# Designing a minibinder against a type VI secretion system protein from Azospirillum

## The starting design and how it sits

The target is a type VI secretion system protein from *Azospirillum* sp., possibly one domain of it. Bacteria use such systems to inject toxic proteins into neighbouring cells. Every structure and every verdict on this page is computed; nothing has been measured.

Target sequence: MTLMASITPSRSALLLFLLMTAACGSTKPPPPTRITATIAASDQINPNALGQPSPLVVRVYELKNLDQFIAADFFTLYDSDQLALAQSLVARRELSVKPGETVKVEGGASGSEATKFVGVFAAYREGQAATWRASVPIVASAVNLPLFKLDVNSVSLKEDPPPMPETGGTWWWPF

The binder is a 77-residue minibinder.

Starting binder sequence: DEDDEDFEIFEIFLDYFSDEELEQMLKEAEAGEFGDDDESDPYAYWFRWLFRRYGGKNYKKYARALRRRVLRARRRQ

Structure prediction before any mutation:
């Protein structure tokens, strides 16, 4: 039997304190849900008819659920996304991403309390032949930093770092 | 090239952090915290996750990149 609980006193005391304050969290409002989605594009995205990389229209959706987002085909989202997503749609952002560009897409200023998922739609010239959507679940009352990669004809969730707890300040670390 | 892509993603994530947060990451990197499996400090967990995810193959390269950012930030102040 190995005693692997050799924790520094300051870190153990802080962990126990955090557990106790989490149990007493009902005395103050929960922190807002924050979302910063990174869209990172390769140099080779969305080739045109001459095989040259070209800008790609990307929509970032904040969603209450994924049902309508997953059920829609490419053309339904392309042409009629707000109607198709209906009551699941919390927020919609549209941007044009250039080859090799990295863009940060921020959630609403007051937080994203209704949001349970982020969905990304990429309007590739290849249309339904591309991998044109990706999504990620959102952790409430935390800072969510998903990274989506745009490649030649595919979008994917490249990373979903562990959400950071908000401390009511400008960052999350010990003093 | 997977190593180049990993380093690019690491650099992207460093852009999320303030100068003060980057200083804390550097402090933990220089103390060797990223080489140990320390599960007792939940709010430093994110920084350790980042370095273990991306830095483990080329720890020295990634630690140098973090150090350069911190030194550059200090000179701006």
């Amino acid at each position: 039997m190995t005693l692997m609980a050799s924790i520094t006193p300051s870190r153990s005391a802080l962990l126990l304190f955090l557990l106790m304050t989490a149990a007493c969290g009902s005395t103050k409002p929960p922190p807002p849900t924050r979302i910063t989605a990174t869209i990172a594009a390769s140099d080779q995205i969305n080739p045109n008819a001459l095989g040259q990389p070209s800008p790609l229209v990307v929509r970032v959706y904040e969603l209450k659920n994924l049902d309508q987002f997953i059920a829609a085909d490419f053309f339904t989202l392309y042409d009629s996304d707000q109607l198709a997503l209906a009551q699941s749609l919390v927020a919609r952002r549209e941007l044009s991403v250039k080859p090799g560009e990295t863009v940060k897409v921020e959630g609403g200023a007051s937080g994203s309390e209704a949001t349970k998922f982020v969905g990304v739609f990429a309007a590739y010239r290849e249309g339904q032949a591309a991998t044109w959507r990706a999504s990620v679940p959102i952790v409430a009352s935390a800072v969510n930093l998903p990274l989506f990669k745009l490649d030649v004809n595919s979008v994917s969730l490249k990373e979903d770092p562990p959400p950071m707890p908000e401390t009511g300040g400008t960052w999350w670390w010990p003093f | 090239d997977e190593d180049d892509e990993d380093f690019e993603i690491f650099e992207i994530f460093l852009d999320y952090f303030s100068d003060e947060e980057l200083e804390q990451m550097l402090k933990e990197a220089e103390a060797g915290e990223f080489g140990d499996d320390d599960e007792s400090d939940p709010y430093a967990y994110w920084f350790r996750w980042l370095f273990r995810r991306y830095g483990g193959k080329n720890y020295k390269k990634y630690a140098r990149a973090l150090r350069r950012r911190v030194l550059r930030a200090r000179r701006r102040q």

Three stretches of the starting binder face the target. On helix 1, Glu5 forms salt bridges with the target's Lys149 and Lys158, Ile12 and Phe13 cover its Leu147, and Tyr16 hydrogen-bonds to its Thr38. On helix 2, Glu21 and Gln24 lie against the target's Trp171 and Trp173. On helix 3, Tyr43, Tyr45, Trp46 and Trp49 meet a target surface rich in proline and tryptophan, while Arg53 and Tyr54 engage its Glu159.

Each design below is compared with the baseline, meaning the best design so far.

## Phenylalanine in place of Trp49

If phenylalanine is introduced in place of Trp49, binding to the target is predicted to weaken. The baseline stays the starting design. Trp49, on helix 3, lies against the target's Pro161 and Pro162. With Phe49 the model settles on no reliable placement, so there are no new contacts to compare. Phenylalanine is aromatic too but smaller, and probably covers less of the two prolines.

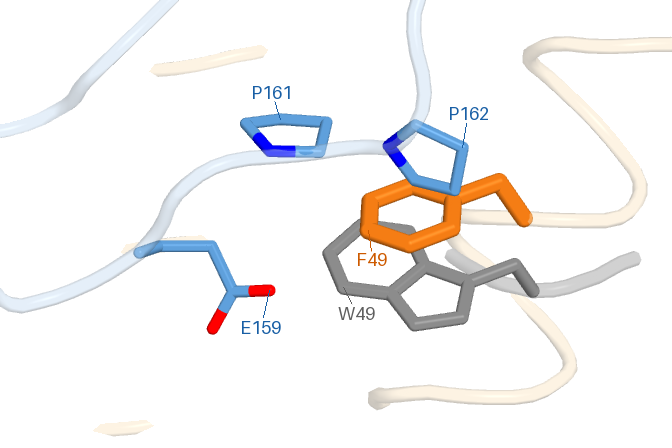
Close-up of phenylalanine in place of Trp49, with the old side chain in gray, the new one in orange and the target's Glu159, Pro161 and Pro162 in blue. The close-ups each come from a single predicted structure, whose polar contacts are dashed; the description keeps to bonds found in a majority of the models.

## Aspartate in place of Glu33, tryptophan in place of Phe47, asparagine in place of Arg53

With aspartate in place of Glu33, tryptophan in place of Phe47 and asparagine in place of Arg53, the design is predicted to be worse than the baseline, which is kept. Glu33 (loop) and Phe47 (helix 3) have no steady contact with the target, whereas Arg53 (helix 3) forms a salt bridge with its Glu159. The new complex has no dependable pose. Asparagine carries no charge to pair with Glu159, which may contribute, but the three changes cannot be separated.

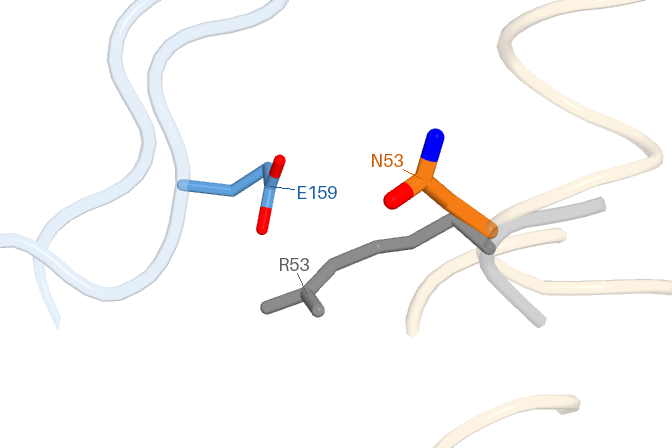
Close-up of asparagine in place of Arg53, with the target's Glu159.

## Leucine in place of Ile12, leucine in place of Phe17, phenylalanine in place of Glu20

It seems that leucine in place of Ile12, leucine in place of Phe17 and phenylalanine in place of Glu20, placed together in the baseline, are unfavorable to predicted binding. The baseline is unchanged. Ile12, on helix 1, covers the target's Thr102 and Leu147. Phe17, in the loop after it, grazes the target's Met164, and Glu20, on helix 2, grazes its Trp173. The model gives no trustworthy placement for the new side chains, so the contacts don't show which change is responsible.

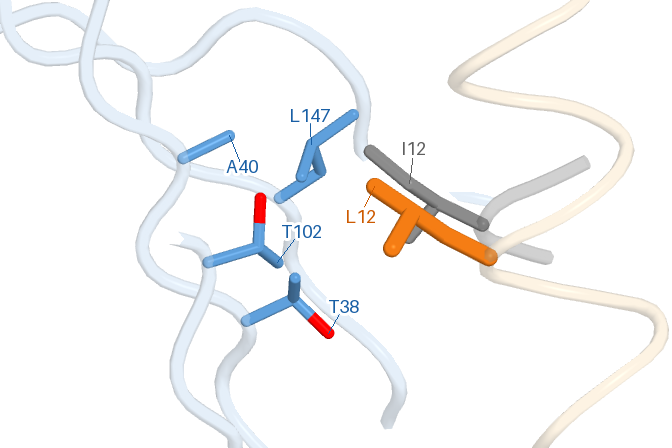
Close-up of leucine in place of Ile12, with the target's Thr38, Ala40, Thr102 and Leu147.

## Glutamine in place of Glu21, lysine in place of Glu28

Predicted affinity after glutamine replaces Glu21 and lysine replaces Glu28 stands above that of the baseline, and this design becomes the new baseline. Both positions are on helix 2. Gln21 keeps Glu21's contact with the target's Trp171, while Lys28 reaches its Trp173, which Glu28 did not. The pose also shifts, and the binder's Tyr43 gains contacts with the target's Pro165 and Trp171, including a hydrogen bond to the backbone of Pro165. Lysine's long side chain probably helps it reach Trp173, though the two changes are not tested apart.

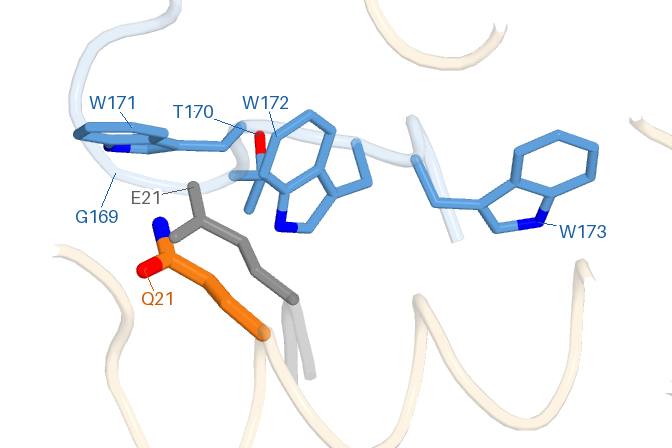
Close-up of glutamine in place of Glu21, with the target's Gly169, Thr170, Trp171, Trp172 and Trp173.

## Tyrosine in place of Phe17

Put simply, tyrosine in place of Phe17 is predicted to make this binder stick to the target less tightly. The baseline is kept. In it, Phe17 sits in the loop between helices 1 and 2, against the target's Met164 and Trp171. Tyr17 is not placed with confidence. The one chemical difference is an added hydroxyl, and that polar group may be poorly suited to such a greasy spot.

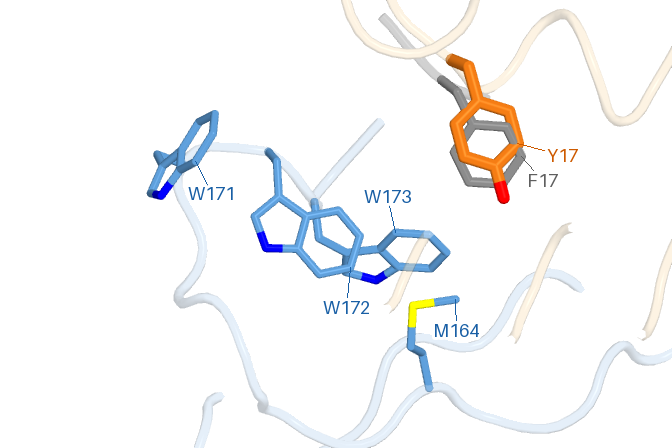
Close-up of tyrosine in place of Phe17, with the target's Met164, Trp171, Trp172 and Trp173.

## Methionine in place of Phe13, phenylalanine in place of Tyr16, glutamate in place of Tyr43

If the binder takes on methionine in place of Phe13, phenylalanine in place of Tyr16 and glutamate in place of Tyr43, its predicted engagement with the target is impaired. The baseline stays. On helix 1, Met13 keeps the target's Pro161 but loses Leu147 and Glu159, and Phe16 keeps its packing but loses the hydrogen bond to Thr38. On helix 3, Glu43 keeps only Trp171 and gives up Pro165, Thr167 and Trp172. A charged side chain probably suits that largely nonpolar patch badly, but the blame cannot be assigned to one change.

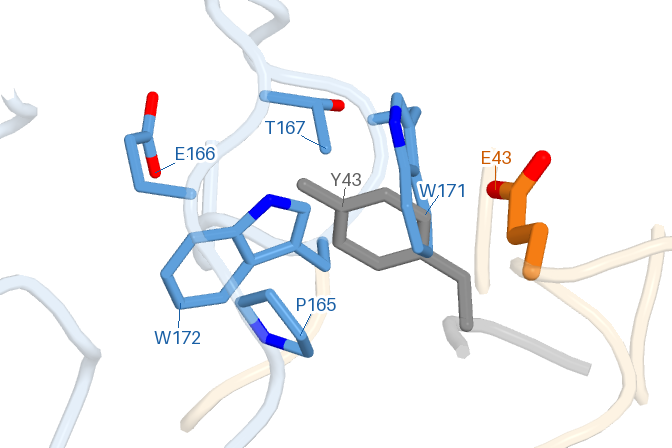
Close-up of glutamate in place of Tyr43, with the target's Pro165, Glu166, Thr167, Trp171 and Trp172.

## Leucine in place of Phe13, asparagine in place of Tyr16, methionine in place of Gln24

If leucine in place of Phe13, asparagine in place of Tyr16 and methionine in place of Gln24 are introduced together, binding to the target is predicted to improve. This design is the new baseline. Leu13 keeps the target's Leu147 but drops Glu159 and Pro161. Asn16 keeps only Leu145, and Met24, on helix 2, has no steady contact. As the pose shifts, the binder's Ile9 gains Leu147, while Gln21 and Tyr43 leave Trp171. More contacts are lost than gained, so they don't explain the improvement.

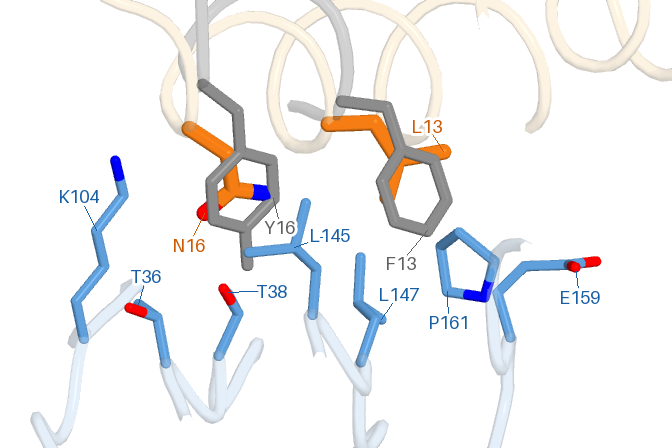
Close-up of asparagine in place of Tyr16 and leucine in place of Phe13, with the target's Thr36, Thr38, Lys104, Leu145, Leu147, Glu159 and Pro161.

## Leucine in place of Ile12, leucine in place of Phe17, aspartate in place of Gly35

With leucine in place of Ile12, leucine in place of Phe17 and aspartate in place of Gly35, the design is predicted to be better than the baseline, and it takes over that role. Leu12 still covers the target's Leu147 and adds Thr102. Leu17 holds on to Met164, as Phe17 did. Position 35, in the loop before helix 3, has no steady contact either way. The same two leucines appeared earlier in a weaker design, alongside Phe20 and on a different baseline, so their effect seems to depend on the company they keep.

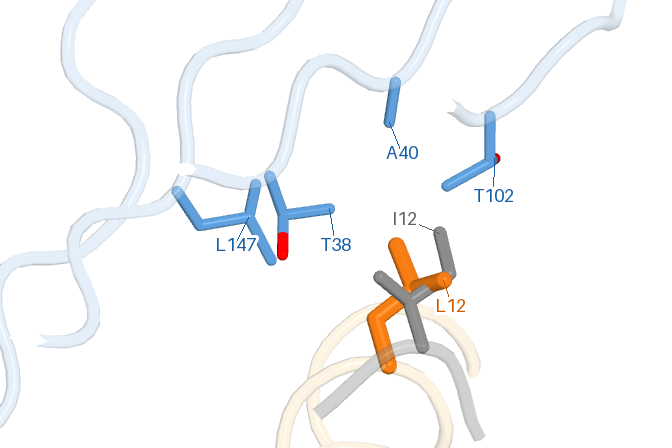
Close-up of leucine in place of Ile12, with the target's Thr38, Ala40, Thr102 and Leu147.

## Aspartate in place of Glu5, glutamine in place of Glu8, tyrosine in place of Leu13

It seems that aspartate in place of Glu5, glutamine in place of Glu8 and tyrosine in place of Leu13 are, together, strongly unfavorable to predicted binding. The baseline stays. All three are on helix 1. Glu5's salt bridge with the target's Lys158 disappears; aspartate is shorter and probably falls short of it. Tyr13 gains contacts, including a hydrogen bond to the backbone of Leu145, yet the binder's Leu12, Trp46 and Trp49 each lose one. The extra contacts at position 13 do not make up for the rest.

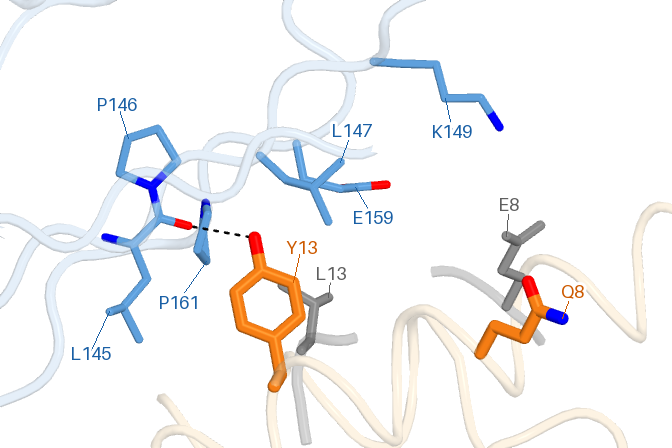
Close-up of tyrosine in place of Leu13 and glutamine in place of Glu8, with the target's Leu145, Pro146, Leu147, Lys149, Glu159 and Pro161.

## Proline in place of Glu20, asparagine in place of Tyr45

Predicted affinity after proline replaces Glu20 and asparagine replaces Tyr45 stands about level with that of the baseline, which is kept. On helix 2, Pro20 gains the target's Phe175, where Glu20 had no steady contact. On helix 3, Asn45 only grazes Pro162, which Tyr45 covered. Glu5 also picks up a salt bridge with Lys149. Asparagine is smaller and not aromatic, so a loss there may be offset by the gains elsewhere.

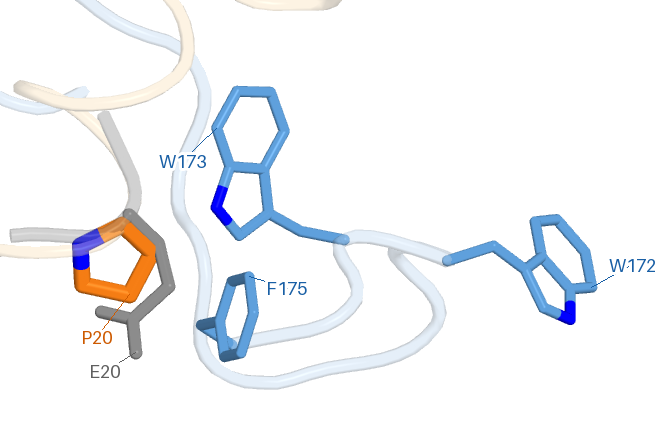
Close-up of proline in place of Glu20, with the target's Trp172, Trp173 and Phe175.

## Glutamine in place of Trp46

Put simply, glutamine in place of Trp46 is predicted to make this binder stick to the target far less tightly. The baseline stays. Trp46, on helix 3, covers the target's Leu145, Pro161, Pro162 and Met164 and hydrogen-bonds to the backbone of Pro162. The model finds no convincing pose with Gln46. Glutamine is polar and has no aromatic ring, which probably leaves this patch poorly covered.

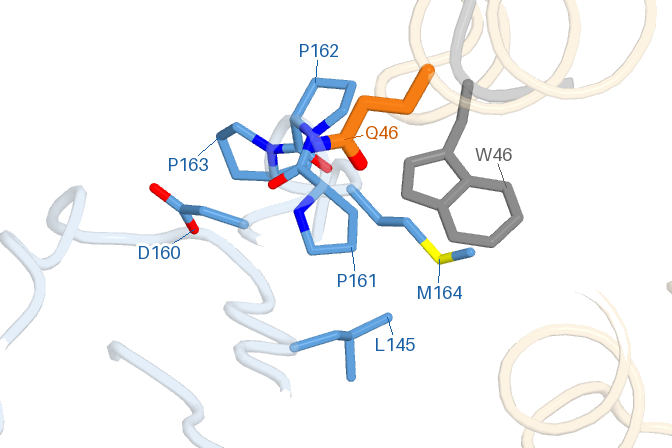
Close-up of glutamine in place of Trp46, laid onto the earlier design's pose, with the target's Leu145, Asp160, Pro161, Pro162, Pro163 and Met164.

## Methionine in place of Gly55, arginine in place of Gly56

If the binder takes on methionine in place of Gly55 and arginine in place of Gly56, its predicted engagement with the target is enhanced. This is the new baseline. The pair sits at the end of helix 3 and the start of the next loop. Neither position has a steady contact with the target before or after, so the contacts do not explain the gain.

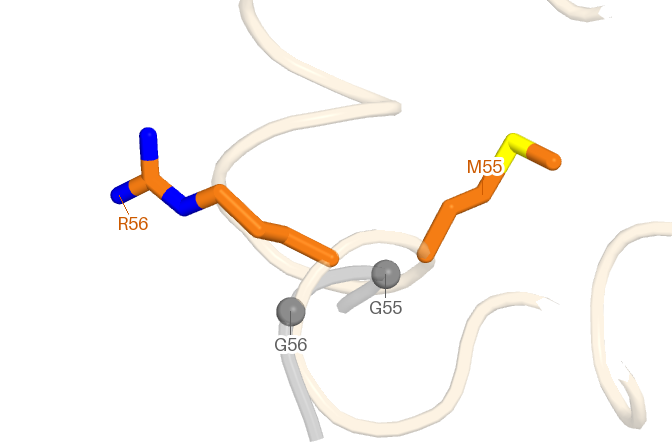
Close-up of methionine in place of Gly55 and arginine in place of Gly56, with the old binder laid onto the new pose and no target residue close enough to be drawn.

## Alanine in place of Asp36, methionine in place of Tyr43

If alanine in place of Asp36 and methionine in place of Tyr43 are introduced, predicted binding to the target stays about the same. The baseline is not replaced. Position 36, in a loop, has no steady contact. Met43 keeps the target's Pro165 and swaps Thr167 for Met164. Leu13 gains Glu159, while Glu5 loses its packing on Lys158. Methionine, flexible and nonpolar, seems an adequate stand-in for tyrosine here.

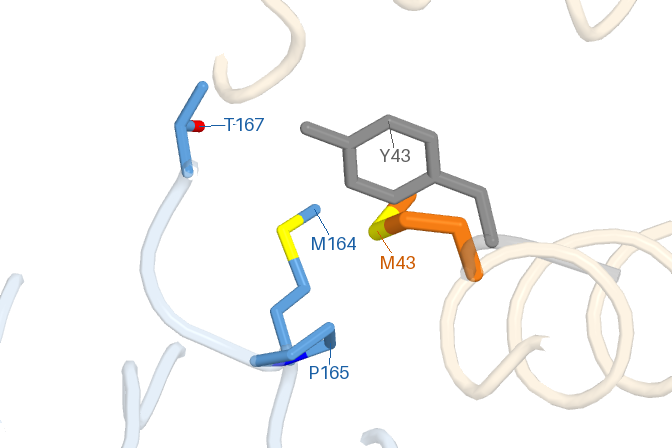
Close-up of methionine in place of Tyr43, with the target's Met164, Pro165 and Thr167.

## Leucine in place of Phe34, methionine in place of Tyr43, tyrosine in place of Phe51

With leucine in place of Phe34, methionine in place of Tyr43 and tyrosine in place of Phe51, the design is predicted to be better than the baseline and replaces it. Met43 makes the same exchange as in the previous design, and Leu13 again gains the target's Glu159. Positions 34 (loop) and 51 (helix 3) have no steady contact before or after. Since Met43 came out level when paired with Ala36, the contacts leave the source of this gain open.

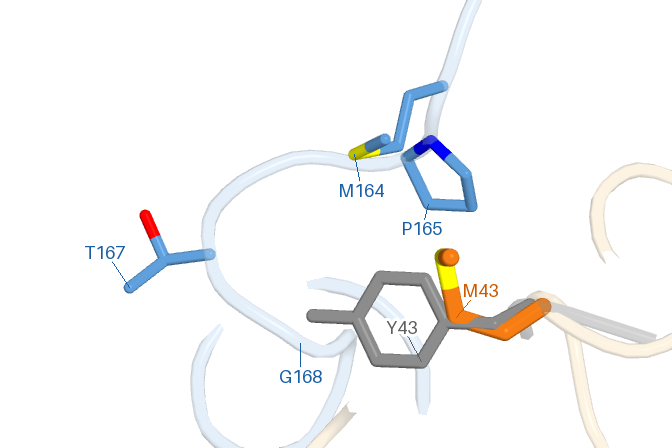
Close-up of methionine in place of Tyr43, with the target's Met164, Pro165, Thr167 and Gly168.

## Histidine in place of Trp46

It seems that histidine in place of Trp46, placed in the baseline, is favorable to predicted binding. The design becomes the new baseline. His46 keeps the hydrogen bond to the backbone of the target's Pro162 and the contact with Met164, but gives up packing on Pro161 and Pro162. Nearby, the binder's Ile9 gains Leu147 and Arg53 packs on Glu159. Histidine is a smaller aromatic that can still hydrogen-bond, which may let its neighbours sit closer.

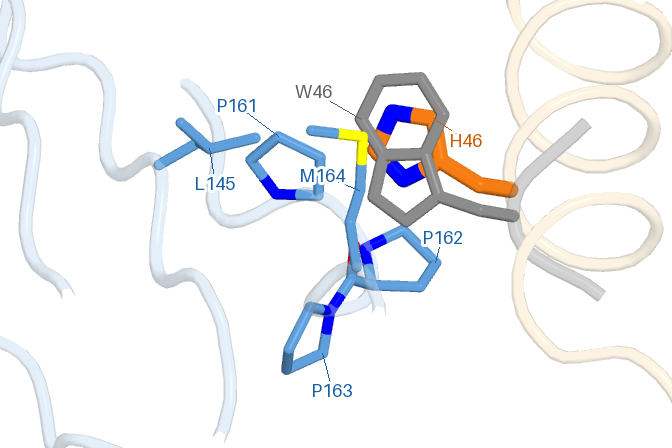
Close-up of histidine in place of Trp46, with the target's Leu145, Pro161, Pro162, Pro163 and Met164.

## Leucine in place of Glu5, aspartate in place of Leu12, methionine in place of Tyr45

Predicted affinity after leucine replaces Glu5, aspartate replaces Leu12 and methionine replaces Tyr45 stands far below that of the baseline, which is kept. In it, Glu5 bridges to the target's Lys149 and Lys158, Leu12 covers Thr102 and Leu147, and Tyr45 packs against Pro162 and Trp173. The new complex has no reliable pose. Leucine cannot pair with the lysines, a likely part of the loss, though the three changes came together.

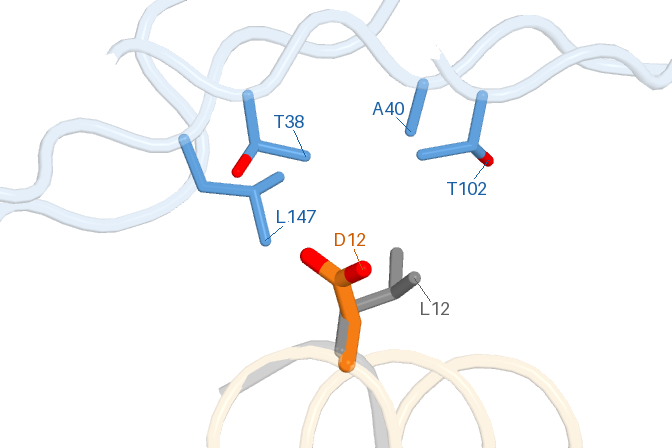
Close-up of aspartate in place of Leu12, laid onto the earlier design's pose, with the target's Thr38, Ala40, Thr102 and Leu147.

## Proline in place of Asn16, aspartate in place of Glu39, asparagine in place of Asp41

Put simply, proline in place of Asn16, aspartate in place of Glu39 and asparagine in place of Asp41 are predicted to make this binder stick to the target far less tightly. The baseline stays. On helix 1, Pro16 keeps the target's Leu145 but loses the hydrogen bond to Lys104, which proline's nonpolar side chain presumably cannot replace. In the loop before helix 3, position 39 loses its backbone hydrogen bond to Trp173, although Asn41 now packs there. The share of each change is unknown.

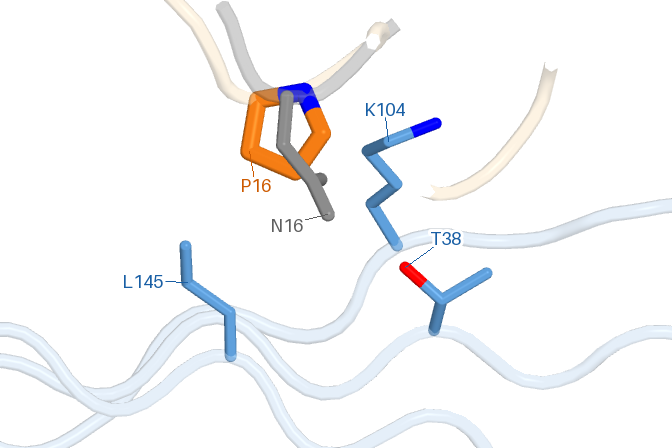
Close-up of proline in place of Asn16, with the target's Thr38, Lys104 and Leu145.

## Tryptophan in place of Glu5, tryptophan in place of Pro42

If the binder takes on tryptophan in place of Glu5 and tryptophan in place of Pro42, its predicted engagement with the target is severely impaired. The baseline stands. Trp5 packs on the target's Ser42 and Lys149, but both salt bridges are gone. At the start of helix 3, Trp42 keeps Pro165 and gains Ala142 and Met164, while losing Thr170, Trp172 and Trp173. The pose shifts; tryptophan is far bulkier than proline and may not fit the same space.

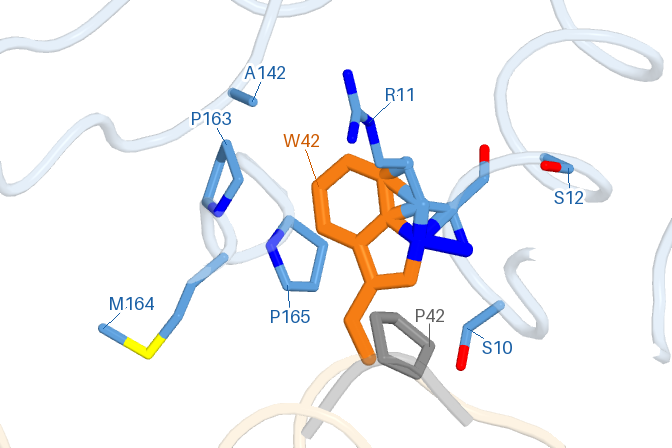
Close-up of tryptophan in place of Pro42, with the old binder laid onto the new pose and the target's Ser10, Arg11, Ser12, Ala142, Pro163, Met164 and Pro165.

## The best design

The best design overall is the one completed by histidine in place of Trp46. It is predicted to bind far better than the starting design, and its modelled interface is confident.

Final binder sequence: DEDDEDFEIFELLLDNLSDEQLEMMLKKAEAGELDDDDESDPMAYHFRWLYRRYMRKNYKKYARALRRRVLRARRRQ

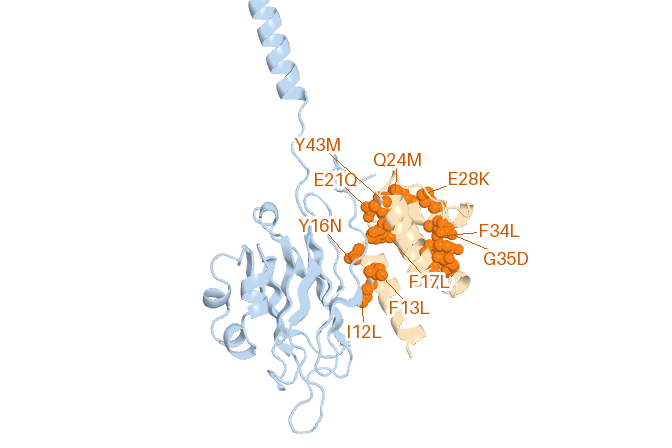
The whole final complex, with the target in pale blue, the binder in pale orange and the side chains that differ from the start as orange spheres.

## What this target wants from a binder

The predictions favor a long acidic side chain at position 5, facing the target's Lys149 and Lys158. Aspartate, leucine and tryptophan there all appear in much weaker designs, though always with other changes. Further along helix 1, they favor mid-sized nonpolar residues at 9, 12 and 13 around the target's Leu147, and asparagine at 16 near Lys104 and Leu145. Position 17 suits leucine against Met164, and tyrosine on its own did worse than phenylalanine.

On helix 3, proline at 42 and tyrosine at 45 meet the target's tryptophans and prolines, although asparagine at 45 was tolerated in one pairing. Methionine serves at 43, where glutamate belonged to a weaker design. Position 46 wants an aromatic that can hydrogen-bond: histidine is predicted to beat tryptophan, and glutamine to fail badly. Position 49 wants the full size of tryptophan. Arg53 and Tyr54 both engage the target's Glu159; asparagine at 53 was tried only in a weaker group, and Tyr54 was never changed.

What to avoid, on these predictions, is losing the charge at 5, placing polar or charged groups against the nonpolar patches, and judging a design by its number of contacts alone. Some predicted gains came with fewer contacts, or from positions that touch nothing on the target.